Biochemist: The target is a DUF7006 family protein from Enterococcus sp. JM4C, possibly just one domain of it, and the design is a 73-residue minibinder.

Target sequence: MEINHSDYIHHFEAIYKEEHFQQKYPKIAGRMQEICTSIETIIQEISEQNALWSIGKLQGYDAQLQIILDLKGILAEEKVMEIAESGYKTFAKEQFGYKLNEKAPVSLFQMARYV

Starting design: MNERVRRMVVDAAAELSDALASDDDGAARVAYGKLDVLLDFFGDDLDPETAREARRVRRRARRRFRRRERRSR

The predicted pose of the binder on its target:
């Protein structure tokens, strides 16, 4: 299976593009869209020179999405964790040889608490 | 609701302050993300003292991150 960040992004798109969600929480939906756009931009521009800094920014954006889920009681279950963990780690490792032990976002994506 | 959110803000601000003091950019990025979202959505619903303190810590983090961003260019 090809692993990429698109499945991670699409999961959150499915949440914030939902009509009822947008009507009830338009400010939150807008923030989630902004975050997902920022994540895509960072991944497109990641390089050996900025890899550690870029991973830190991605960790921050993941934390933003996760706390939004906690606040709404919208549960992103093991699928979100699985997609985010595998896509993020595999992308960084395959593209730039990034070591998992350099505070890669694994711990952040694994922290998706859904109940 | 307001009390739960207030506790979350206080906890995120403390976490951020500790991460900045420890010079731990990863931990700071995580705590900042939590705090920024909470303030963006609920900052005006908090008591003035809590909001003021949380925003102060957020500003400190933003200055740190801007400095690090300049170095990565």
């Amino acid at each position: 299976m090809e692993i990429n960040h698109s499945d991670y992004i699409h999961h959150f798109e499915a949440i914030y593009k939902e009509e009822h969600f947008q009507q009830k929480y338009p400010k939150i939906a807008g923030r989630m869209q902004e975050i997902c756009t920022s994540i895509e931009t960072i991944i497109q521009e990641i390089s050996e020179q900025n890899a550690l800094w870029s991973i830190g920014k991605l960790q921050g954006y993941d934390a933003q999405l996760q706390i939004i889920l906690d606040l709404k009681g919208i549960l992103a279950e093991e699928k979100v964790m699985e997609i985010a963990e595998s896509g993020y780690k595999t992308f960084a490792k395959e593209q730039f040889g990034y070591k998992l032990n350099e505070k890669a976002p694994v711990s952040l994506f694994q922290m998706a608490r859904y109940v | 609701m307001n009390e739960r959110v207030r506790r979350m803000v206080v906890d995120a601000a403390a976490e951020l302050s500790d991460a900045l003091a420890s010079d731990d950019d990863g931990a700071a990025r995580v705590a900042y993300g939590k705090l920024d979202v909470l303030l963006d959505f609920f900052g005006d619903d908090l008591d003035p003292e809590t909001a003021r303190e949380a925003r102060r810590v957020r500003r400190r983090a933003r200055r740190r991150f801007r400095r690090r961003e300049r170095r990565s260019r």

How does the binder sit?

Structural biologist: Its second helix lies along a largely helical site. Binder Val37, Leu38, Phe41 and Phe42 cover a hydrophobic patch of target Ile67, Ile68 and Leu71, while Asp36 and Asp40 form salt bridges at the target's Lys27/Arg31 pair. The first helix adds Met8, and the third reaches target Trp53 and Lys57. All structures and outcomes here are computed predictions, judged at the interface, and none is measured.

Biochemist: What do Gly33→Glu and Phe41→Leu do in the binder's second helix?

Structural biologist: The variant ranks worse than the start. Gly33 only grazes target Gly60 and Gln64, whereas Phe41 rests against target Lys27, Ile28, Arg31 and Ile68. The variant cannot be placed reliably, so its contacts are unknown.

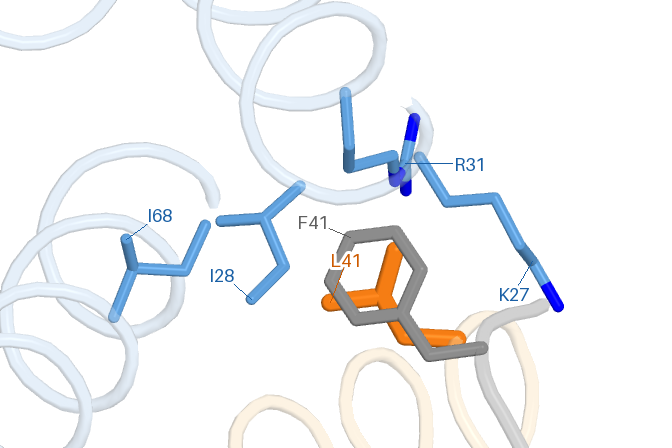
Phe41→Leu near target Lys27, Ile28, Arg31 and Ile68, with the old side chain gray, the new one orange and target residues blue. Each close-up shows one of several predicted models, with close polar atoms joined by dashes; a bond that most other predictions lack is treated as absent in the text.

Biochemist: And Phe41→Leu with Asp36→Glu and Val37→Gly?

Structural biologist: That also ranks worse, and its placement is uncertain. Glycine removes the side chain lying against target Gln64, Ile67 and Ile68 and tends to destabilize helices. That could contribute, but it isn't tested alone.

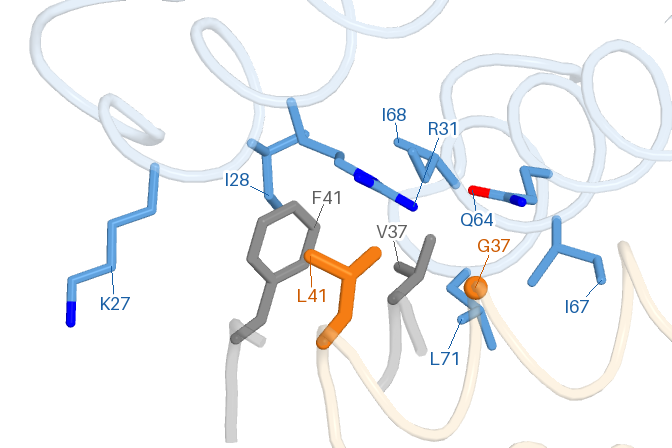
Phe41→Leu and Val37→Gly, with target Lys27, Arg31, Gln64, Ile67 and Ile68.

Biochemist: What about three amides: Gly33→Asn, Asp36→Asn and Phe41→Gln?

Structural biologist: They rank far worse. Asn36 lacks the charge that pairs Asp36 with target Arg31, but without a trustworthy model of the complex I can't apportion the loss.

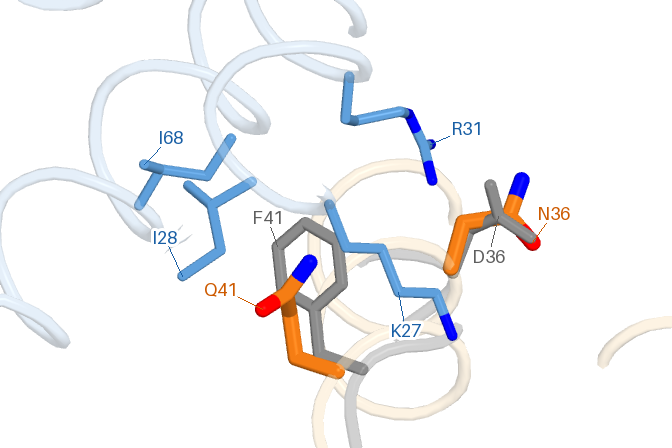
Phe41→Gln and Asp36→Asn overlaid on the earlier pose, near target Lys27, Ile28, Arg31 and Ile68.

Biochemist: How does Phe42→Leu fare alone?

Structural biologist: It ranks about the same. Either side chain touches target Leu71, so the ring seems dispensable here. Elsewhere, binder Asp25 gains contact with target Trp53, and binder Lys34 loses target Ile67.

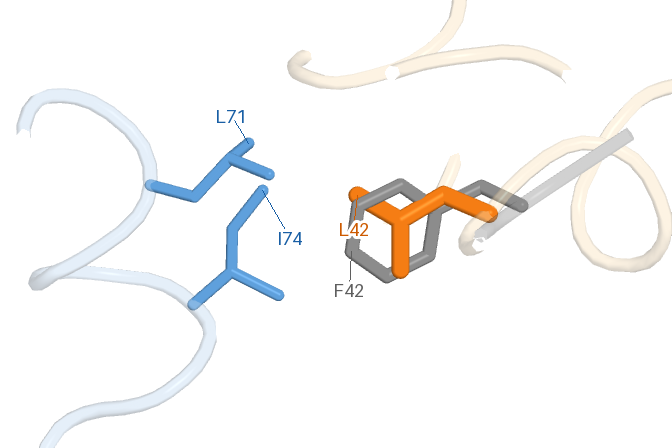
Phe42→Leu beside target Leu71 and Ile74, with the old binder overlaid on the new pose.

Biochemist: And Asp24→Trp, in a binder loop?

Structural biologist: The ranking hardly moves. Neither residue makes a lasting contact with the target, so the large ring apparently has nothing to grip.

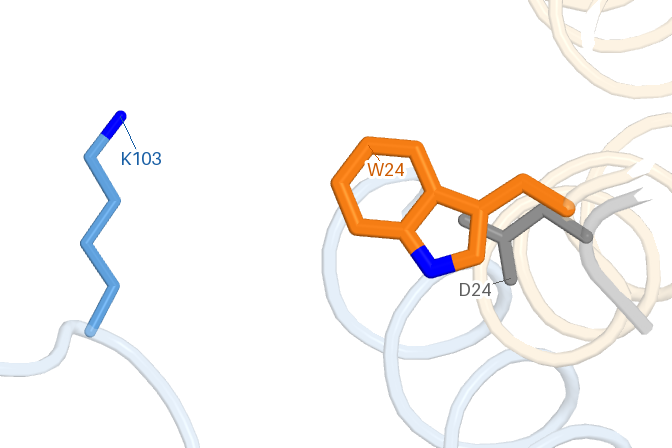
Asp24→Trp, shown with target Lys103.

Biochemist: Back in the second helix, what does Val30→Thr do?

Structural biologist: It comes out about level. Threonine has nearly valine's shape and keeps the contact with target Ala63. The starting design remains the best design so far.

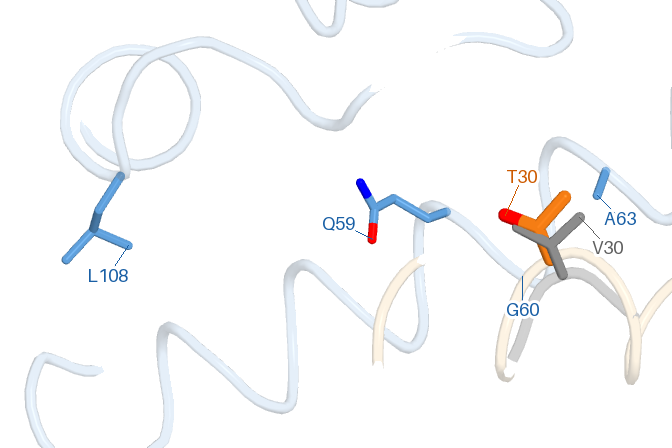
Val30→Thr near target Gln59, Gly60 and Ala63.

Biochemist: What happens with Arg29→Gln and Phe41→Glu?

Structural biologist: This variant ranks far better and becomes the best design so far. Gln29 keeps arginine's contacts with target Gly56 and Lys57 and adds Trp53. Glu41 retains only target Ile28 from the ring's former partners. Binder Asp25 and Ser72 also reach target Trp53 and Asn50, respectively. Removing a positive charge beside target Lys57 could help, as could placing an acid near target Lys27 and Arg31, though Glu41 shows no salt bridge in this model.

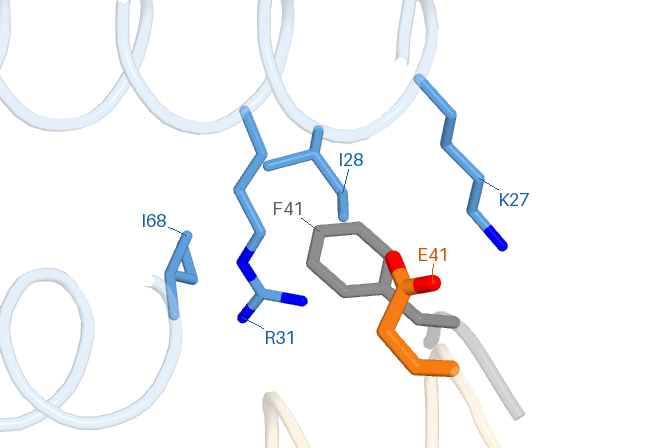
Phe41→Glu among target Lys27, Ile28, Arg31 and Ile68.

Biochemist: With those two kept, what about Arg4→Leu, Gly33→Ile and Arg73→Glu?

Structural biologist: The result ranks far worse, and the binder sits differently. Ile33 meets target Gln64 and Ile67. Position 4, in the first helix, trades a faint contact with target Asp70 for faint ones with Ile74 and Leu75. At the binder's tail, Glu73 loses arginine's salt bridge to target Glu45, along with its unfavorable closeness to Lys57. Any of these might drive the rearrangement.

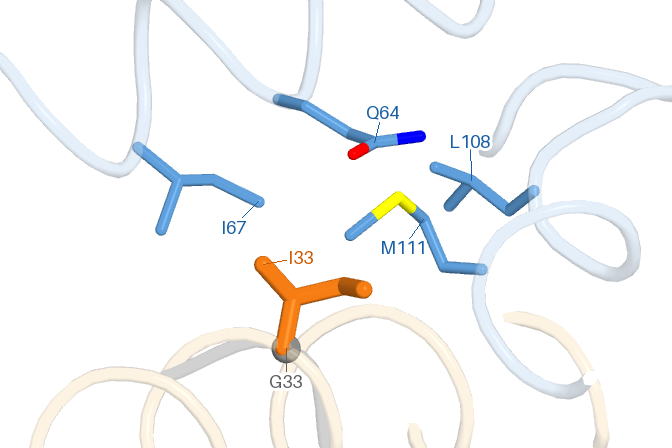
Gly33→Ile near target Gln64 and Ile67, with the old binder overlaid on the new pose.

Biochemist: And Arg4→Val with Glu69→Asp, in the third helix?

Structural biologist: That ranks worse. Asp69 preserves glutamate's hydrogen bond to target Trp53 and salt bridge to Lys57, while Val4 loses only a marginal contact with target Asp70. The contacts don't really explain the drop.

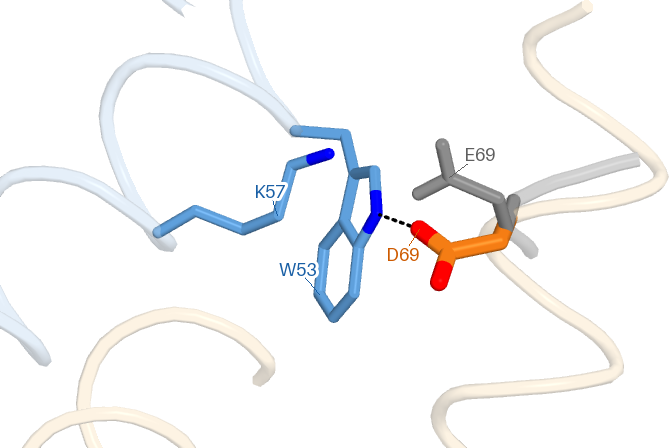
Glu69→Asp beside target Trp53 and Lys57.

Biochemist: Phe65→Tyr adds just a hydroxyl to the third helix. Does it matter?

Structural biologist: Yes, it ranks far worse. Tyr65 still touches target Trp53 and now reaches Lys57, but binder Met8 loses target Ile67. Perhaps the hydroxyl fits poorly and disturbs the seating farther away.

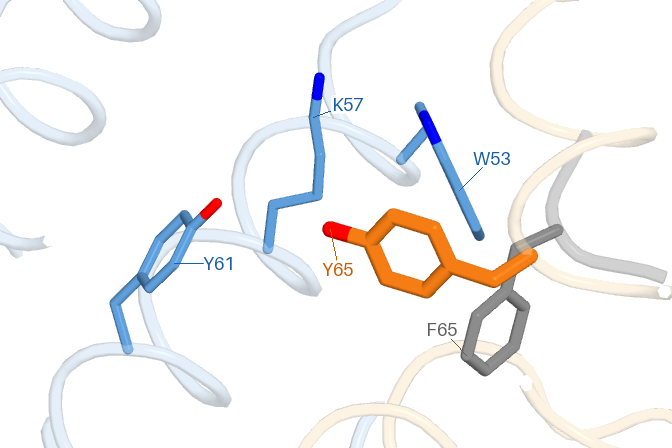
Phe65→Tyr near target Trp53, Lys57 and Tyr61.

Biochemist: What does Gly33→Leu do by itself?

Structural biologist: It ranks better, giving a new best design so far. Where glycine hardly reaches the target, leucine nestles against Lys57, Gly60, Tyr61 and Gln64, with a backbone hydrogen bond to Gln64. It probably fills the space left open over target Gly60, which has no side chain.

The binder also shifts. Its Val5 reaches target Leu71, and its Gln29 hydrogen-bonds to the backbone of target Trp53 and Lys57. In exchange, binder Leu38 leaves target Leu71, Ser72 leaves target Asn50, and Asp40 loses its salt bridge to target Lys27.

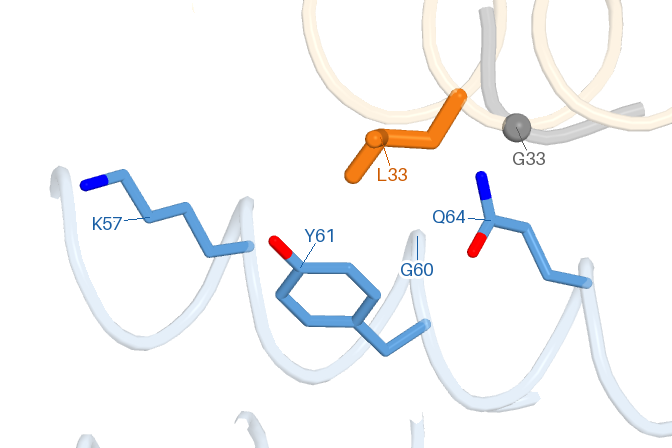
Gly33→Leu among target Lys57, Gly60, Tyr61 and Gln64.

Biochemist: From there, how do Leu33→Ser, Glu41→Phe and Glu69→Arg fare?

Structural biologist: They rank far worse. Ser33 gives up target Lys57 and Tyr61. Glu41 by now has salt bridges to target Lys27 and Arg31, which phenylalanine trades for hydrophobic contact with Ile68 and Leu71. Arg69 puts a positive charge beside target Lys57, replacing a salt bridge, and loses the hydrogen bond to target Trp53. Each is a plausible cost, and the binder shifts too.

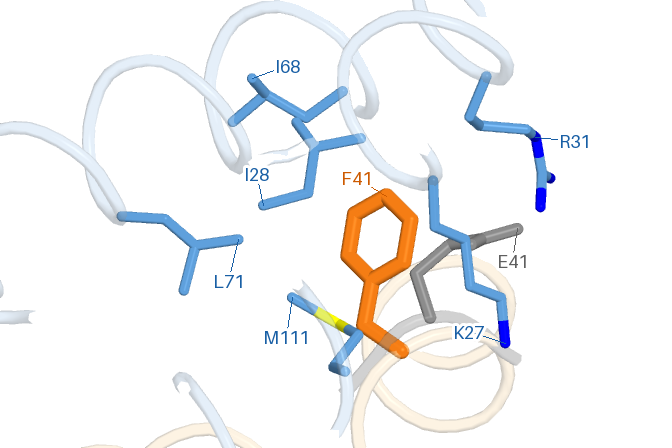
Glu41→Phe near target Lys27, Arg31, Ile68 and Leu71, with the old binder overlaid on the new pose.

Biochemist: What about one mutation in each helix: Val5→Tyr, Lys34→Leu and Phe65→Trp?

Structural biologist: This ranks far worse as well, with no dependable placement. Beforehand, Val5 touches target Leu71, Lys34 lies against target Ala63 and Ile67, and Phe65 meets target Trp53. The larger rings might crowd the interface, but that is conjecture.

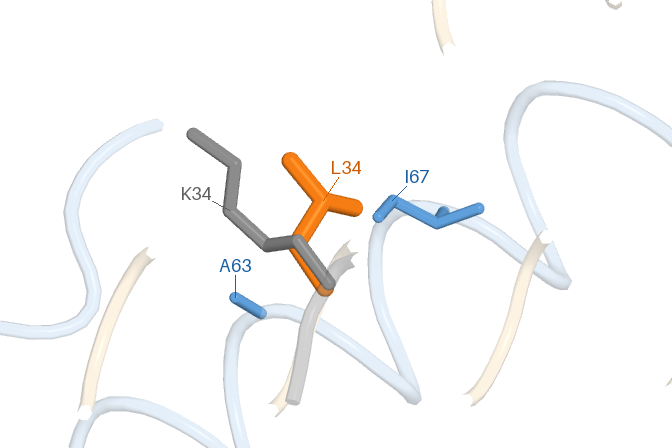
Lys34→Leu overlaid on the earlier pose, beside target Ala63 and Ile67.

Biochemist: And Lys34→Arg, which keeps the charge?

Structural biologist: It ranks far worse. Both residues lie against target Ala63 and Ile67, so the contacts offer no explanation. Positive charge alone seems insufficient here.

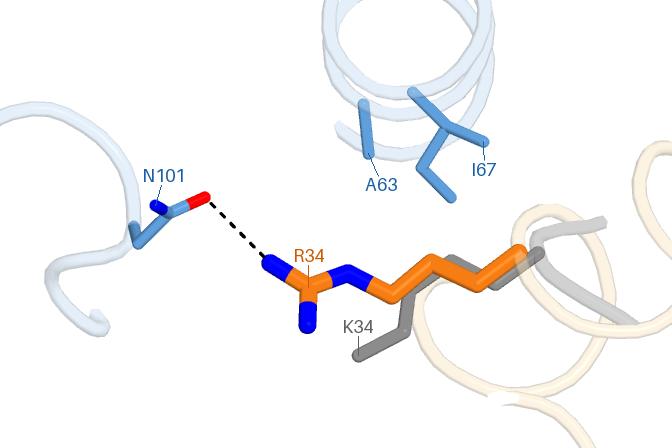
Lys34→Arg with target Ala63, Ile67 and Asn101.

Biochemist: How about Gln29→His?

Structural biologist: Histidine ranks worse. It still touches target Trp53 and Lys57, but loses the hydrogen bonds to their backbone and the contact with Gly56. Binder Leu33 also loses target Lys57. Glutamine's flexible amide probably reaches that backbone more easily than a rigid ring can.

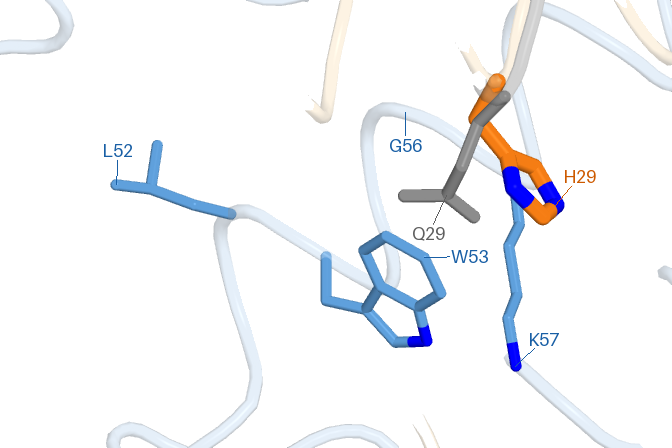
Gln29→His beside target Trp53, Gly56 and Lys57.

Biochemist: What comes of Met1→Glu, Leu33→Tyr and Asp40→Ser?

Structural biologist: They rank about the same, so Leu33 stays. Tyr33 reproduces leucine's contacts, and position 1 still just brushes target Leu71. Ser40 keeps the backbone hydrogen bond to target Lys27 and replaces the salt bridge to Arg31 with a hydrogen bond. Binder Gln29 loses its bond to target Lys57, and binder Glu69 lies less snugly against target Trp53. The mutations look tolerated, though their effects could cancel.

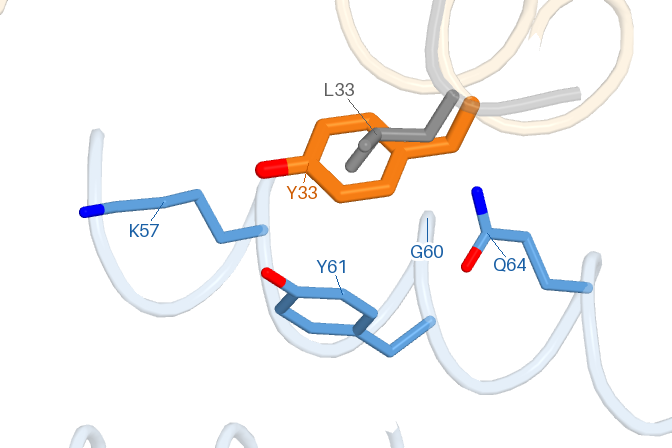
Leu33→Tyr among target Lys57, Gly60, Tyr61 and Gln64.

Biochemist: And Met1→Val, Val30→Ser and Val37→Leu?

Structural biologist: Together they rank far worse. Val1 has no steady partner, Ser30 moves closer to target Gly56 and Gln59, and Leu37 keeps valine's neighbors, target Arg31, Gln64, Ile67 and Ile68. Nearby, however, binder Asp36 loses its salt bridge to target Arg31, Leu33 its snug fit against target Gln64, and Gln29 its bond to target Lys57. The bulkier Leu37 may wedge the helix away, though the other mutations could contribute.

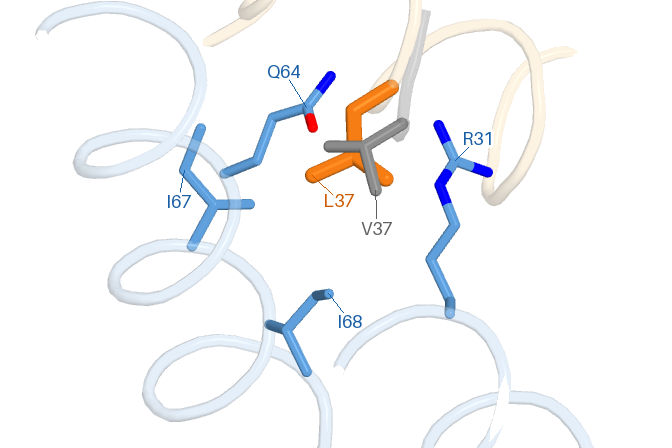
Val37→Leu near target Arg31, Gln64, Ile67 and Ile68.

Biochemist: In the third helix, what do Phe65→Leu, Glu69→Asp and Ser72→Leu do?

Structural biologist: The variant ranks better and takes over as the best design so far. Leu65 stays against target Trp53, and Leu72 now joins it, where serine has no lasting contact. Asp69 keeps the hydrogen bond to target Trp53 and salt bridge to Lys57, although binder Gln29 loses its bond to that lysine's backbone. Better burial of the tryptophan is a plausible reason. Glu69→Asp also appears in a variant that ranks worse, so I wouldn't single it out.

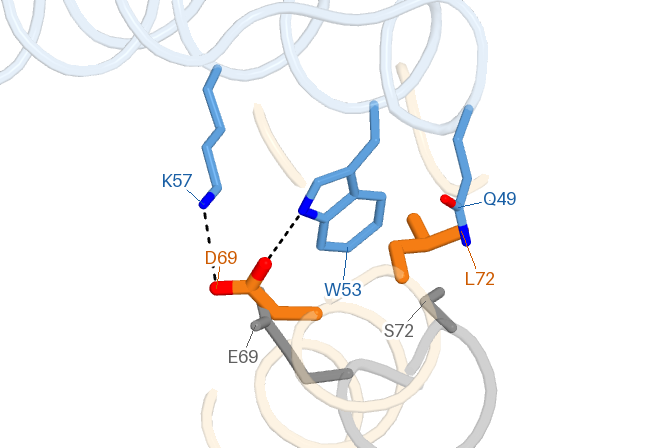
Glu69→Asp and Ser72→Leu near target Gln49, Trp53 and Lys57.

Biochemist: On that design, what about Leu33→Val and Glu41→Gln?

Structural biologist: The pair ranks far worse and cannot be placed with confidence. Valine is shorter than the leucine touching target Gly60, Tyr61 and Gln64, and glutamine cannot form glutamate's salt bridges to target Lys27 and Arg31. Either could matter.

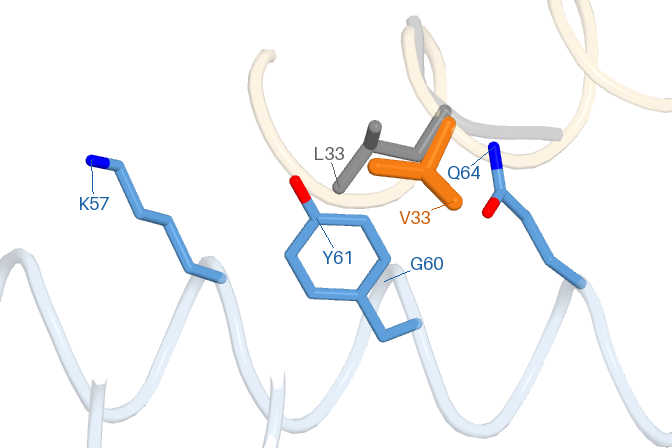
Leu33→Val overlaid on the earlier pose, among target Lys57, Gly60, Tyr61 and Gln64.

Biochemist: Which design is best overall?

Structural biologist: The one carrying Arg29→Gln, Gly33→Leu, Phe41→Glu, Phe65→Leu, Glu69→Asp and Ser72→Leu. It ranks far better than the start and its interface is confidently predicted, though whether it really binds is unknown.

Final design: MNERVRRMVVDAAAELSDALASDDDGAAQVAYLKLDVLLDEFGDDLDPETAREARRVRRRARRRLRRRDRRLR

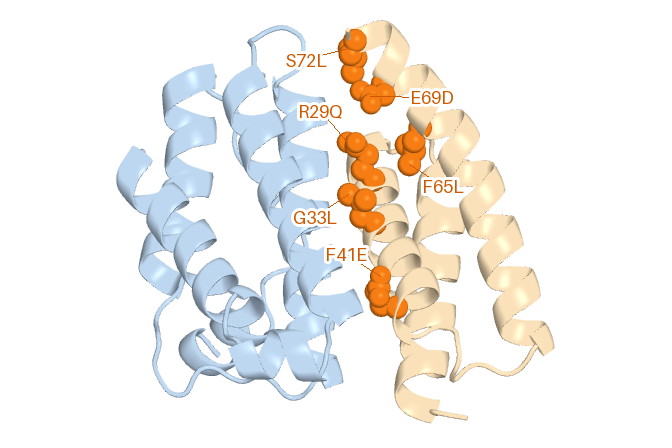
The whole final complex, with the target pale blue, the binder pale orange and side chains that differ from the start as orange spheres.

Biochemist: So what does this target want from a binder?

Structural biologist: The predictions favor a hydrophobic center with well-matched polar edges. Binder Leu33 fills the space by target Gly60, Tyr61 and Gln64, where tyrosine also seems acceptable. Binder Val5, Met8, Val37, Leu38 and Phe42 cover the patch of target Ile67, Ile68 and Leu71, with Lys34 alongside.

At one edge, target Lys27 and Arg31 suit acids, supplied by binder Asp36, Asp40 and Glu41, although serine appears tolerated at 40. At the other, the predictions favor Gln29 for bonding to the backbone of target Trp53, leucines at 65 and 72 against its ring, and an acid at 69 facing target Lys57.

They argue most directly against Tyr65, Arg34 and His29 in the binder, each of which ranks worse or far worse alone. From combined mutations, they more tentatively discourage short polar or beta-branched side chains at 33, resizing Val37, removing the charge at 41, and placing arginine at 69 beside target Lys57.